The target is a TonB C-terminal domain-containing protein from Stenotrophomonas.

Target sequence: MIGETADVEPKPVEKLPHFPRSIWMRSGSSLTCVVVVLDETGRPQEAIVSYPSRMGLTEQEKQVILSVQWTPAQVGGQVRPSLVSMDFEVR

Starting nanobody, numbered sequentially along its chain: EVQLVESGGGLVQPGGSLRLSCAASGYTGGVLEDGWYRQAPGKGREFVAAIFINDLKYYADSVKGRFTISRDNSKNTVYLQMNSLRAEDTAVYYCAAIVFDGGFKNYWGQGTQVTVSS

Co-folded model of the target and the binder:
Amino acid sequence: MIGETADVEPKPVEKLPHFPRSIWMRSGSSLTCVVVVLDETGRPQEAIVSYPSRMGLTEQEKQVILSVQWTPAQVGGQVRPSLVSMDFEVR
Amino acid sequence: EVQLVESGGGLVQPGGSLRLSCAASGYTGGVLEDGWYRQAPGKGREFVAAIFINDLKYYADSVKGRFTISRDNSKNTVYLQMNSLRAEDTAVYYCAAIVFDGGFKNYWGQGTQVTVSS
Repeated sequence: MIGETADVEPKPVEKLPHFPRSIWMRSGSSLTCVVVVLDETGRPQEAIVSYPSRMGLTEQEKQVILSVQWTPAQVGGQVRPSLVSMDFEVR
Repeated sequence: EVQLVESGGGLVQPGGSLRLSCAASGYTGGVLEDGWYRQAPGKGREFVAAIFINDLKYYADSVKGRFTISRDNSKNTVYLQMNSLRAEDTAVYYCAAIVFDGGFKNYWGQGTQVTVSS
């Protein structure tokens, strides 16, 4: 939500799954960033590669990312839809 | 340079309708969220409606059922259809966008005045 700072930020509810290595191996970069749209209950609705530009996710990659459950963002004690980012680094 | 330009504001009688437009240009990254905000004289800016990149829509309780946010990607334009307008909807309406370009970046338009008065 633009112009609002969350009082409570979203956090993953449980341990993160093993993500497909193809998410960062295909990027040609040491870093791949994925933005996830969360609804007002913290459920992921969409995942999009935000860096590097024009990279997409395969359906399998997207489903693993969308399997991550989050606590919802809150503003003034009210739950809100939100955006979160996930970073995938090659070491 | 990123620019957001609102249009469609004006004077309307209670119960009337207006359609606001927000034309966008100059993005270097993808648009993640578009929104409408408003500010009445002497008040803080308040959230009205948002549309996310996946078409998830969210409305303030005060406008649910009366206002509709939509997007036309071929025109890089976001709309706010405002129906059943009331005096308390009088405000300057701003569009805003969140873009990811190495991080989340927020952009705001200049605002368009909506006045609901008999």

All structures and binding effects described here are computed predictions, not measurements.

Step 1 introduces p.Gly102Arg in the binder's CDR3, where the glycine has no lasting contact with the target. Predicted affinity improves, and this variant becomes the current lead. The arginine stays clear of the target too, so contacts do not explain the gain.

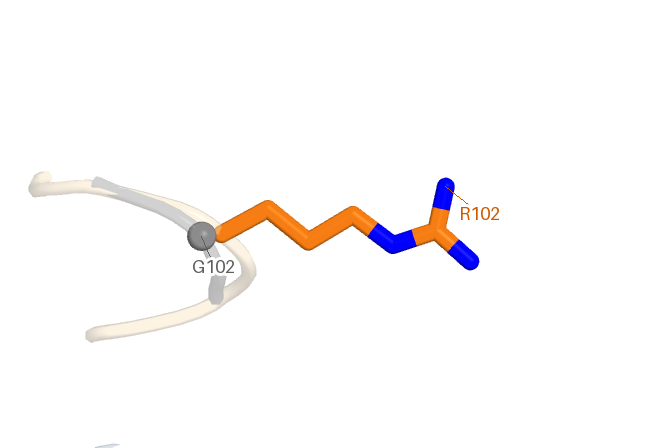
The site of p.Gly102Arg has no target residue near enough to draw; close-ups show the old side chain in gray, the new one in orange and target residues in blue. These views use one predicted model apiece and draw its polar contacts as dashes; the text goes by what most predictions agree on, which may be fewer bonds.

Step 2 makes p.Leu32Ile + p.Asp34Arg in CDR1. Leu32 rests against the target's Val35 and Leu83, while Asp34 makes no regular contact. This binder is predicted to engage the target far less tightly than the current lead does. It cannot be placed reliably, and either the altered branching at 32 or the charge reversal at 34 could be responsible.

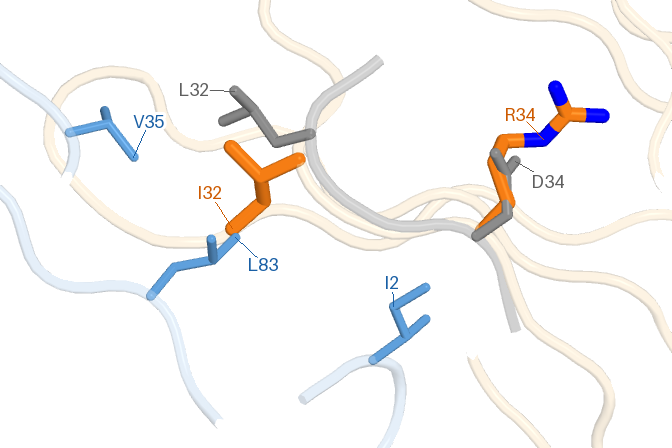
The p.Leu32Ile + p.Asp34Arg variant is overlaid on the earlier pose, near target Ile2, Val35 and Leu83.

Step 3 tries p.Leu56Ile + p.Tyr58Leu in CDR2. Both original residues touch the target's Pro81, with Leu56 also reaching Asp39 and Tyr58 reaching Arg80. Relative to the current lead, the pair makes the modelled interaction much weaker. No dependable binding mode emerges. Aromatic rings stack well against proline, so losing one may matter, but the two mutations are not separated.

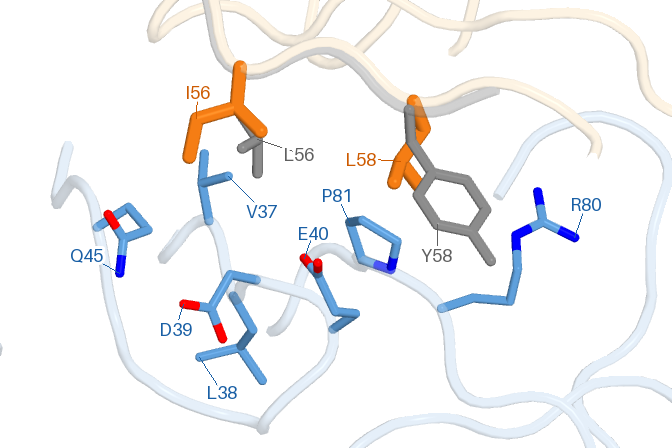
The p.Leu56Ile + p.Tyr58Leu variant is overlaid on the earlier pose, near target Asp39, Arg80 and Pro81.

Step 4 makes p.Tyr58His, again replacing the ring beside target Arg80 and Pro81. In the predictions this appears to boost binding, and it is carried forward. Histidine keeps both contacts. A smaller ring may fit this target loop more comfortably, though the contacts alone show no difference.

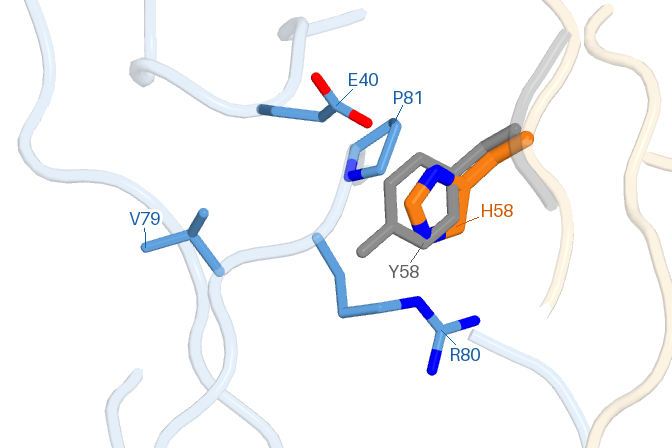
The p.Tyr58His site is shown with target Val79, Arg80 and Pro81.

Step 5 combines p.Glu33Ile + p.Phe104Met. In CDR1, Glu33 only grazes target Met1, Ile2 and Leu83; in CDR3, Phe104 lies across Val35, Leu83, Val84 and Ser85. Computed affinity drops sharply. The binder's placement becomes uncertain. A flexible methionine may cover those strands less well than a flat ring, although removing the glutamate could also contribute.

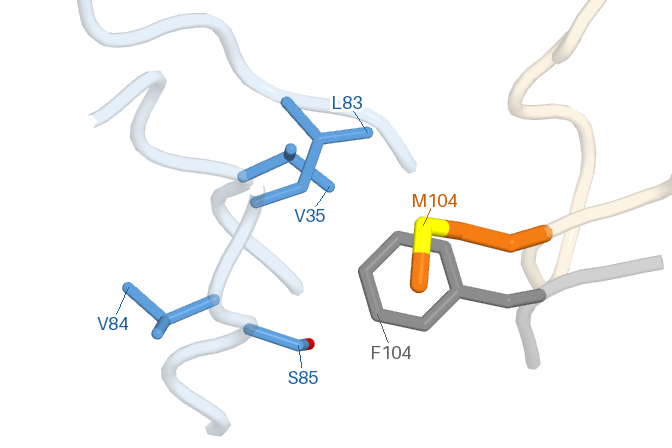
The p.Phe104Met site is shown with target Val35, Leu83, Val84 and Ser85.

Step 6 introduces p.Phe52Tyr + p.Asn54Arg in CDR2. Phe52 nestles among target Val37, Pro81, Ser82 and Leu83, and Asn54 meets Val37 and Glu46. The resulting binder is expected to hold the target far less tightly than the current lead does. There is no trustworthy pose, even though arginine could in principle pair with Glu46. Its length, or the added hydroxyl at 52, may be hard to accommodate.

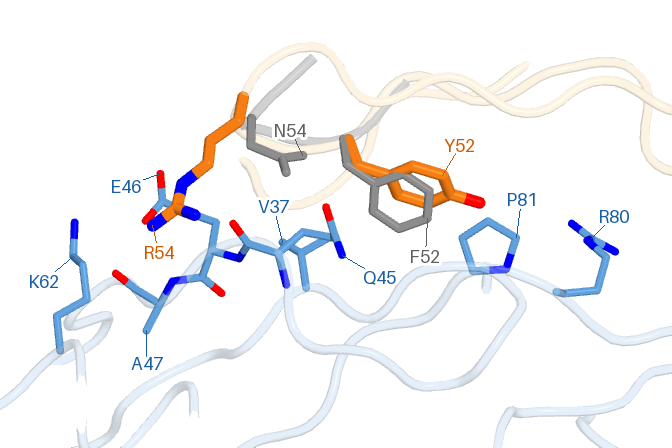
The p.Phe52Tyr + p.Asn54Arg variant is overlaid on the earlier pose, near target Val37, Glu46 and Pro81.

Step 7 makes p.Ala96Ser + p.Asp101Arg in CDR3. Ala96 touches target Ile2, whereas Asp101 has no persistent partner. Together they make the predicted interaction stronger, and both join the current lead. Neither new residue keeps in contact with the target. Ile2 gains the binder's Phe104 as a neighbour but loses framework residues Tyr37 and Trp108, including a hydrogen bond from Tyr37 to its backbone. The target's N-terminus seems to resettle, but this does not clearly explain the gain or say which mutation provides it.

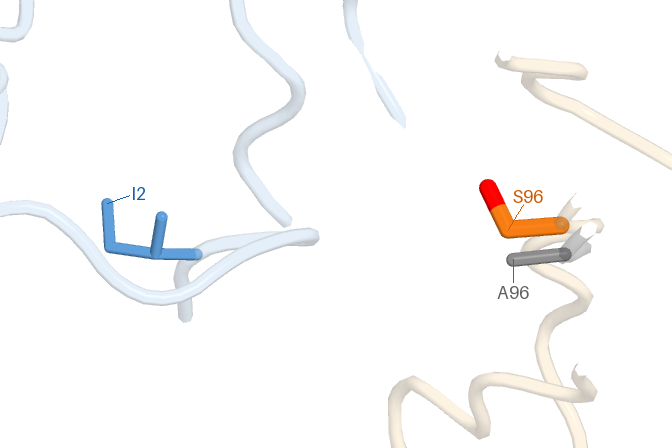
The p.Ala96Ser site is shown with target Ile2.

Step 8 tests p.Phe52Tyr + p.Asn54Gly. Phe52 still contacts target Val37 and Pro81 through Leu83, and Asn54 still contacts Val37 and Glu46. As modelled, the pair appears to compromise binding. Tyr52 adds a hydrogen bond to the Pro81 backbone but loses Ser82, and Gly54 merely brushes Glu46. Elsewhere, binder Tyr37 picks up target Glu4, and Phe104 lets go of Ile2. The new bond may not repay the lost packing. Both variants carrying Tyr52 fare worse, but each also changes position 54.

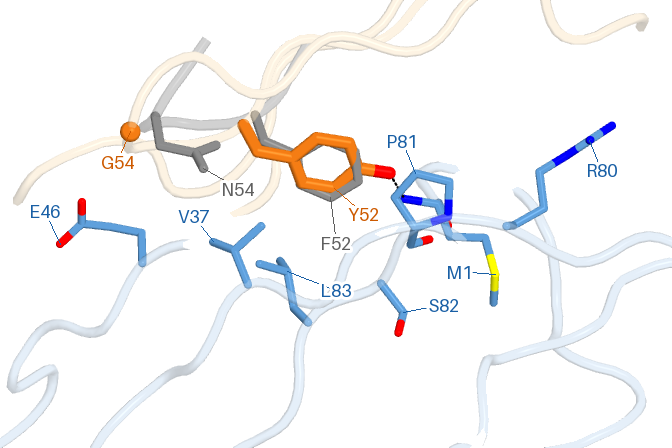
The p.Phe52Tyr + p.Asn54Gly sites are shown with target Val37, Glu46, Pro81, Ser82 and Leu83.

Step 9 makes p.Phe104Val, replacing a ring that now spans target Ile2, Val35, Leu83, Val84 and Ser85. Predicted affinity is greatly reduced. Valine retains only Ile2, and the nearby binder residue Phe100 trades target Cys33 and Val35 for Ile48. Being hydrophobic is apparently not enough: the larger ring probably both covers the strands and helps position the rest of CDR3.

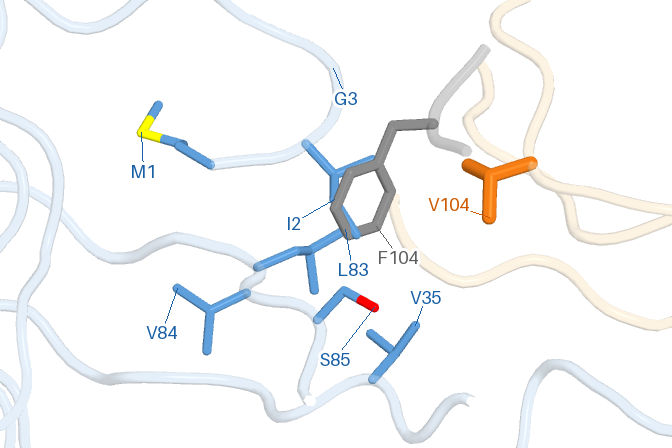
The p.Phe104Val site is shown with target Ile2, Val35, Leu83, Val84 and Ser85.

Step 10 combines p.Asn54Ala + p.Phe104Asp, changing the CDR2 residue beside target Val37 and Glu46 and the CDR3 ring over Ile2, Val35 and Leu83 through Ser85. This binder is predicted to engage far less tightly than the current lead does. It finds no convincing position on the target. Putting a charge against a mostly nonpolar patch is a plausible cause, though the alanine may share the cost.

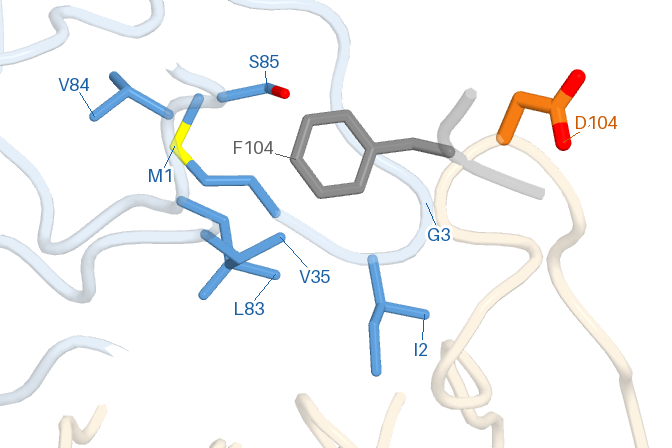
The p.Phe104Asp site is shown with target Ile2, Val35, Leu83, Val84 and Ser85.

Step 11 makes p.Ile53Tyr + p.Asn54Ile in CDR2. Ile53 touches only target Ile48, and Asn54 touches Val37 and Glu46. The computed interaction becomes stronger, and both mutations are carried forward. Tyr53 keeps Ile48 and extends to Val37 and Glu46, while Ile54 keeps the asparagine's partners. A broad ring and a nonpolar neighbour probably bury these strands more fully, although neither mutation can be credited alone.

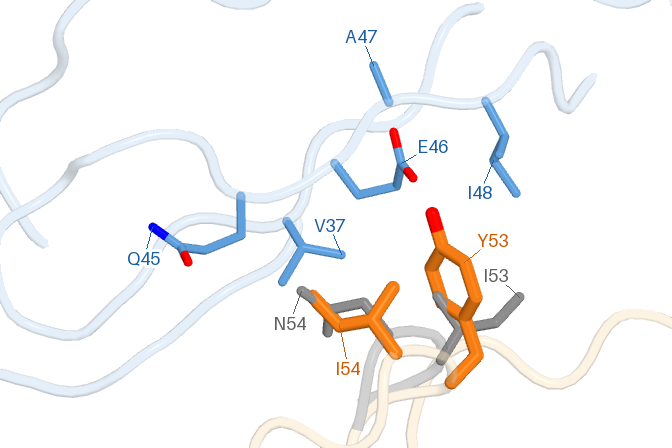
The p.Ile53Tyr + p.Asn54Ile sites are shown with target Val37, Glu46 and Ile48.

Step 12 tries p.Leu32Lys + p.Tyr53Ala. Leu32 in CDR1 covers target Val35 and Leu83, and Tyr53 in CDR2 covers Val37, Glu46 and Ile48. The pair appears to compromise predicted binding severely. Neither replacement maintains contact with the target. Binder Tyr37 and Trp108 now reach target Thr5, and His58 hydrogen-bonds to the Val79 backbone, but these additions seem unable to offset uncovering two hydrophobic patches.

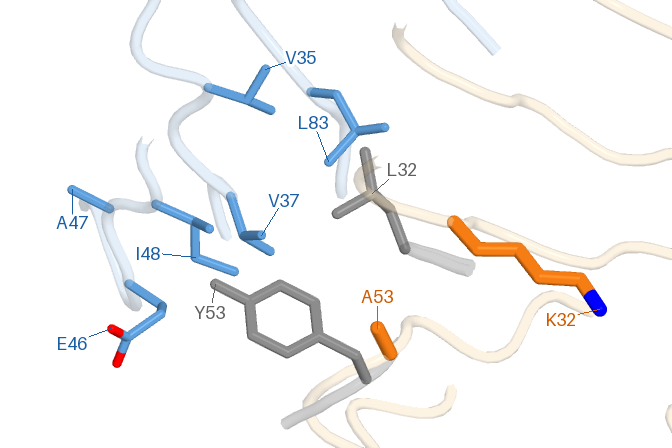
The p.Leu32Lys + p.Tyr53Ala sites are shown with target Val35, Val37, Glu46, Ile48 and Leu83.

Step 13 introduces p.Ile54Met, where the CDR2 isoleucine leans against target Val37 and Glu46. Expected affinity falls steeply. The binder can no longer be positioned with confidence, so there are no contacts to explain the loss. Methionine is also nonpolar, but it is longer and more flexible, which suggests that a compact shape matters here.

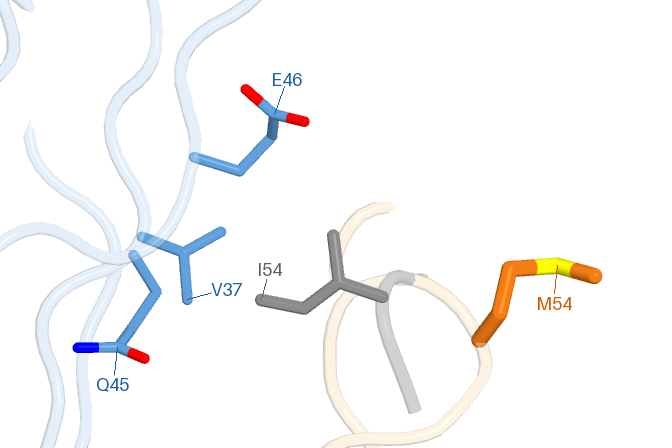
The p.Ile54Met variant is overlaid on the earlier pose, near target Val37, Gln45 and Glu46.

Step 14 makes p.Phe104Tyr, adding a hydroxyl to the ring that contacts target Ile2, Val35, Leu83, Val84 and Ser85. The modelled binder holds the target much less tightly than the current lead does. Tyrosine keeps Val35, Leu83 and Ser85 but loses Ile2 and Val84. Binder Phe100 also leaves Cys33 and Val35, and Tyr53 leaves Ile48. The site may have no room or partner for the hydroxyl, so that accommodating it disturbs the neighbouring contacts.

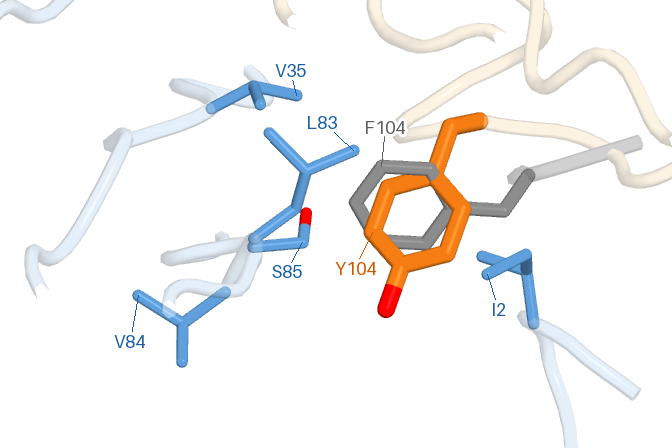
The p.Phe104Tyr site is shown with target Ile2, Val35, Leu83, Val84 and Ser85.

Step 15 tests p.Phe104Leu at the same ring, with its contacts to target Ile2, Val35 and Leu83 through Ser85. Relative to the current lead, the predicted interaction is weaker, though the loss is milder than with valine or tyrosine. Leucine holds Ile2, Val35 and Leu83 but misses Val84 and Ser85. Again, Phe100 loses Cys33 and Val35, and Tyr53 loses Ile48. Leucine seems to supply some of the necessary nonpolar bulk without the ring's reach.

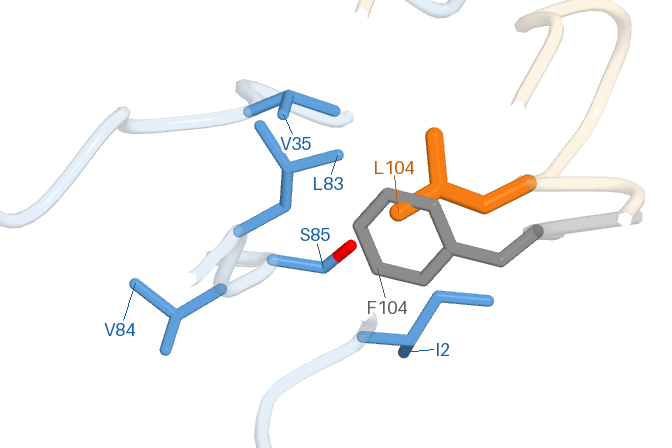
The p.Phe104Leu site is shown with target Ile2, Val35, Leu83, Val84 and Ser85.

Step 16 makes p.Tyr53Ile + p.His58Tyr, restoring two starting residues in CDR2. Tyr53 contacts target Val37, Glu46 and Ile48, and His58 now contacts only Pro81. In the predictions this appears to compromise binding badly. No reliable pose remains. Since both residues are tolerated in the starting design, their effect probably depends on the mutations acquired since, perhaps the adjacent Ile54.

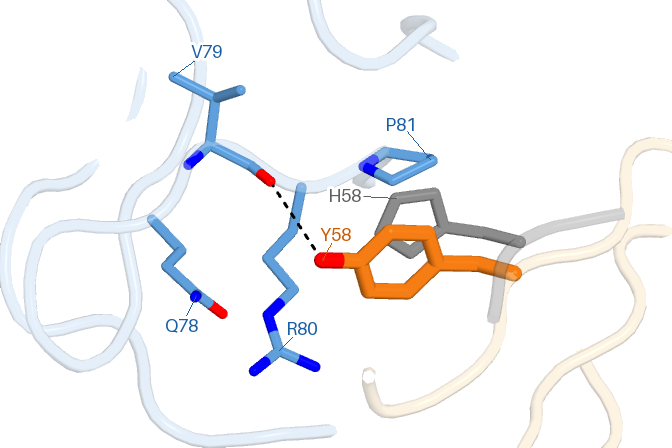
The p.His58Tyr site is shown with target Gln78, Val79, Arg80 and Pro81.

Step 17 introduces p.Glu33Phe in CDR1. In the current lead, Glu33 hydrogen-bonds to the backbone of target Met1 and forms a salt bridge with Arg80. Computed affinity is sharply reduced. The binder's position is again unresolved. Phenylalanine can make neither polar interaction, and the earlier variant carrying isoleucine here also fares badly, which is consistent with a preference for the carboxylate.

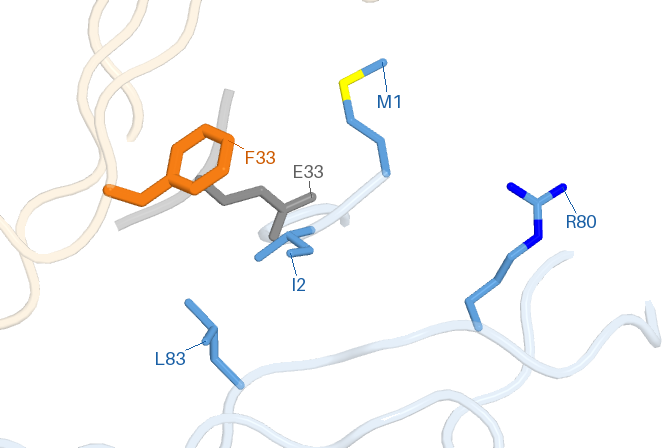
The p.Glu33Phe site is shown with target Met1, Ile2, Arg80 and Leu83.

Step 18 makes p.Phe104Thr, replacing the CDR3 ring that bridges target Ile2, Val35, Leu83, Val84 and Ser85. This binder is predicted to engage far less tightly than the current lead does. Threonine touches only Val35, and the binder shifts on the target. Glu33 loses its hydrogen bond to Met1, Leu56 leaves Asp39, and Phe100 exchanges Cys33 for Ile48. A small, polar side chain seems unable to anchor this region, with effects reaching all three CDRs.

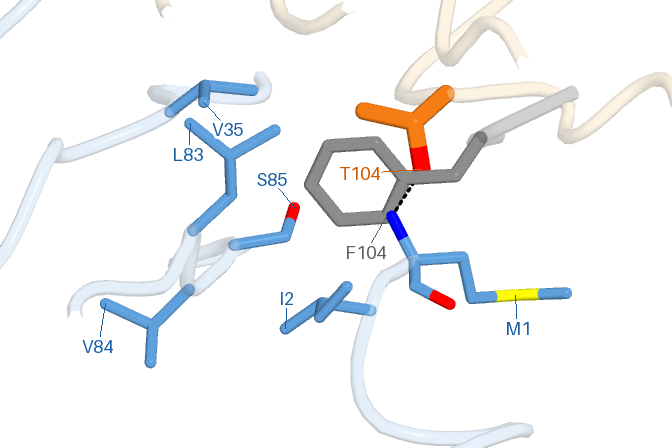
The p.Phe104Thr site is shown with target Ile2, Val35, Leu83, Val84 and Ser85.

The best design overall is the lead from step 11, carrying p.Ile53Tyr + p.Asn54Ile + p.Tyr58His + p.Ala96Ser + p.Asp101Arg + p.Gly102Arg. It is predicted to bind far better than the starting nanobody, and its interface is modelled with confidence.

Final sequence: EVQLVESGGGLVQPGGSLRLSCAASGYTGGVLEDGWYRQAPGKGREFVAAIFYIDLKHYADSVKGRFTISRDNSKNTVYLQMNSLRAEDTAVYYCSAIVFRRGFKNYWGQGTQVTVSS

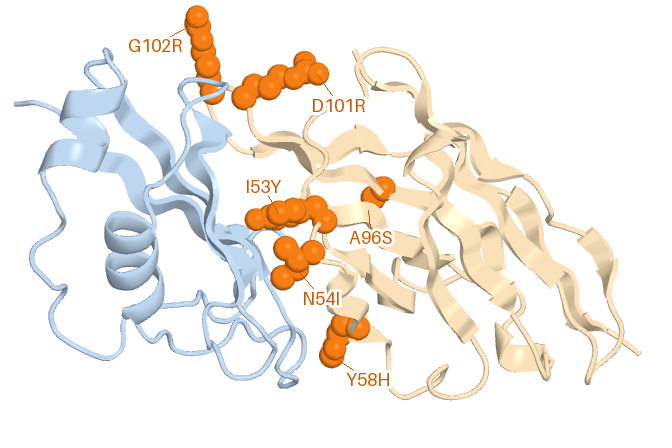
The final complex shows the target in pale blue and the binder in pale orange, with side chains that differ from the start as orange spheres.

For this target, the predictions favor well-fitted nonpolar coverage of the strands bearing Val35, Val37, Ile48 and Leu83. The clearest preference is phenylalanine at binder position 104, where smaller side chains and even tyrosine score worse. Leu32, Phe52, Ile98 and Phe100 complete this hydrophobic face, although the first two are changed only in pairs and the last two are untested. Beside target Val37, Glu46 and Ile48, the favored combination is a broad ring at binder position 53 and a compact, branched residue at 54.

At the edges, the predictions favor histidine at 58 against target Pro81, with Leu56 alongside, and glutamate at 33 to pair with the Met1 backbone and Arg80. Ser96, Arg101 and Arg102 accompany predicted gains without lasting target contacts, so they offer no simple rule. The changes to avoid are shrinking the ring at 104 or making it polar, putting methionine at 54, placing a bulky hydrophobe at 33, and stripping nonpolar side chains from 32 and 53 together.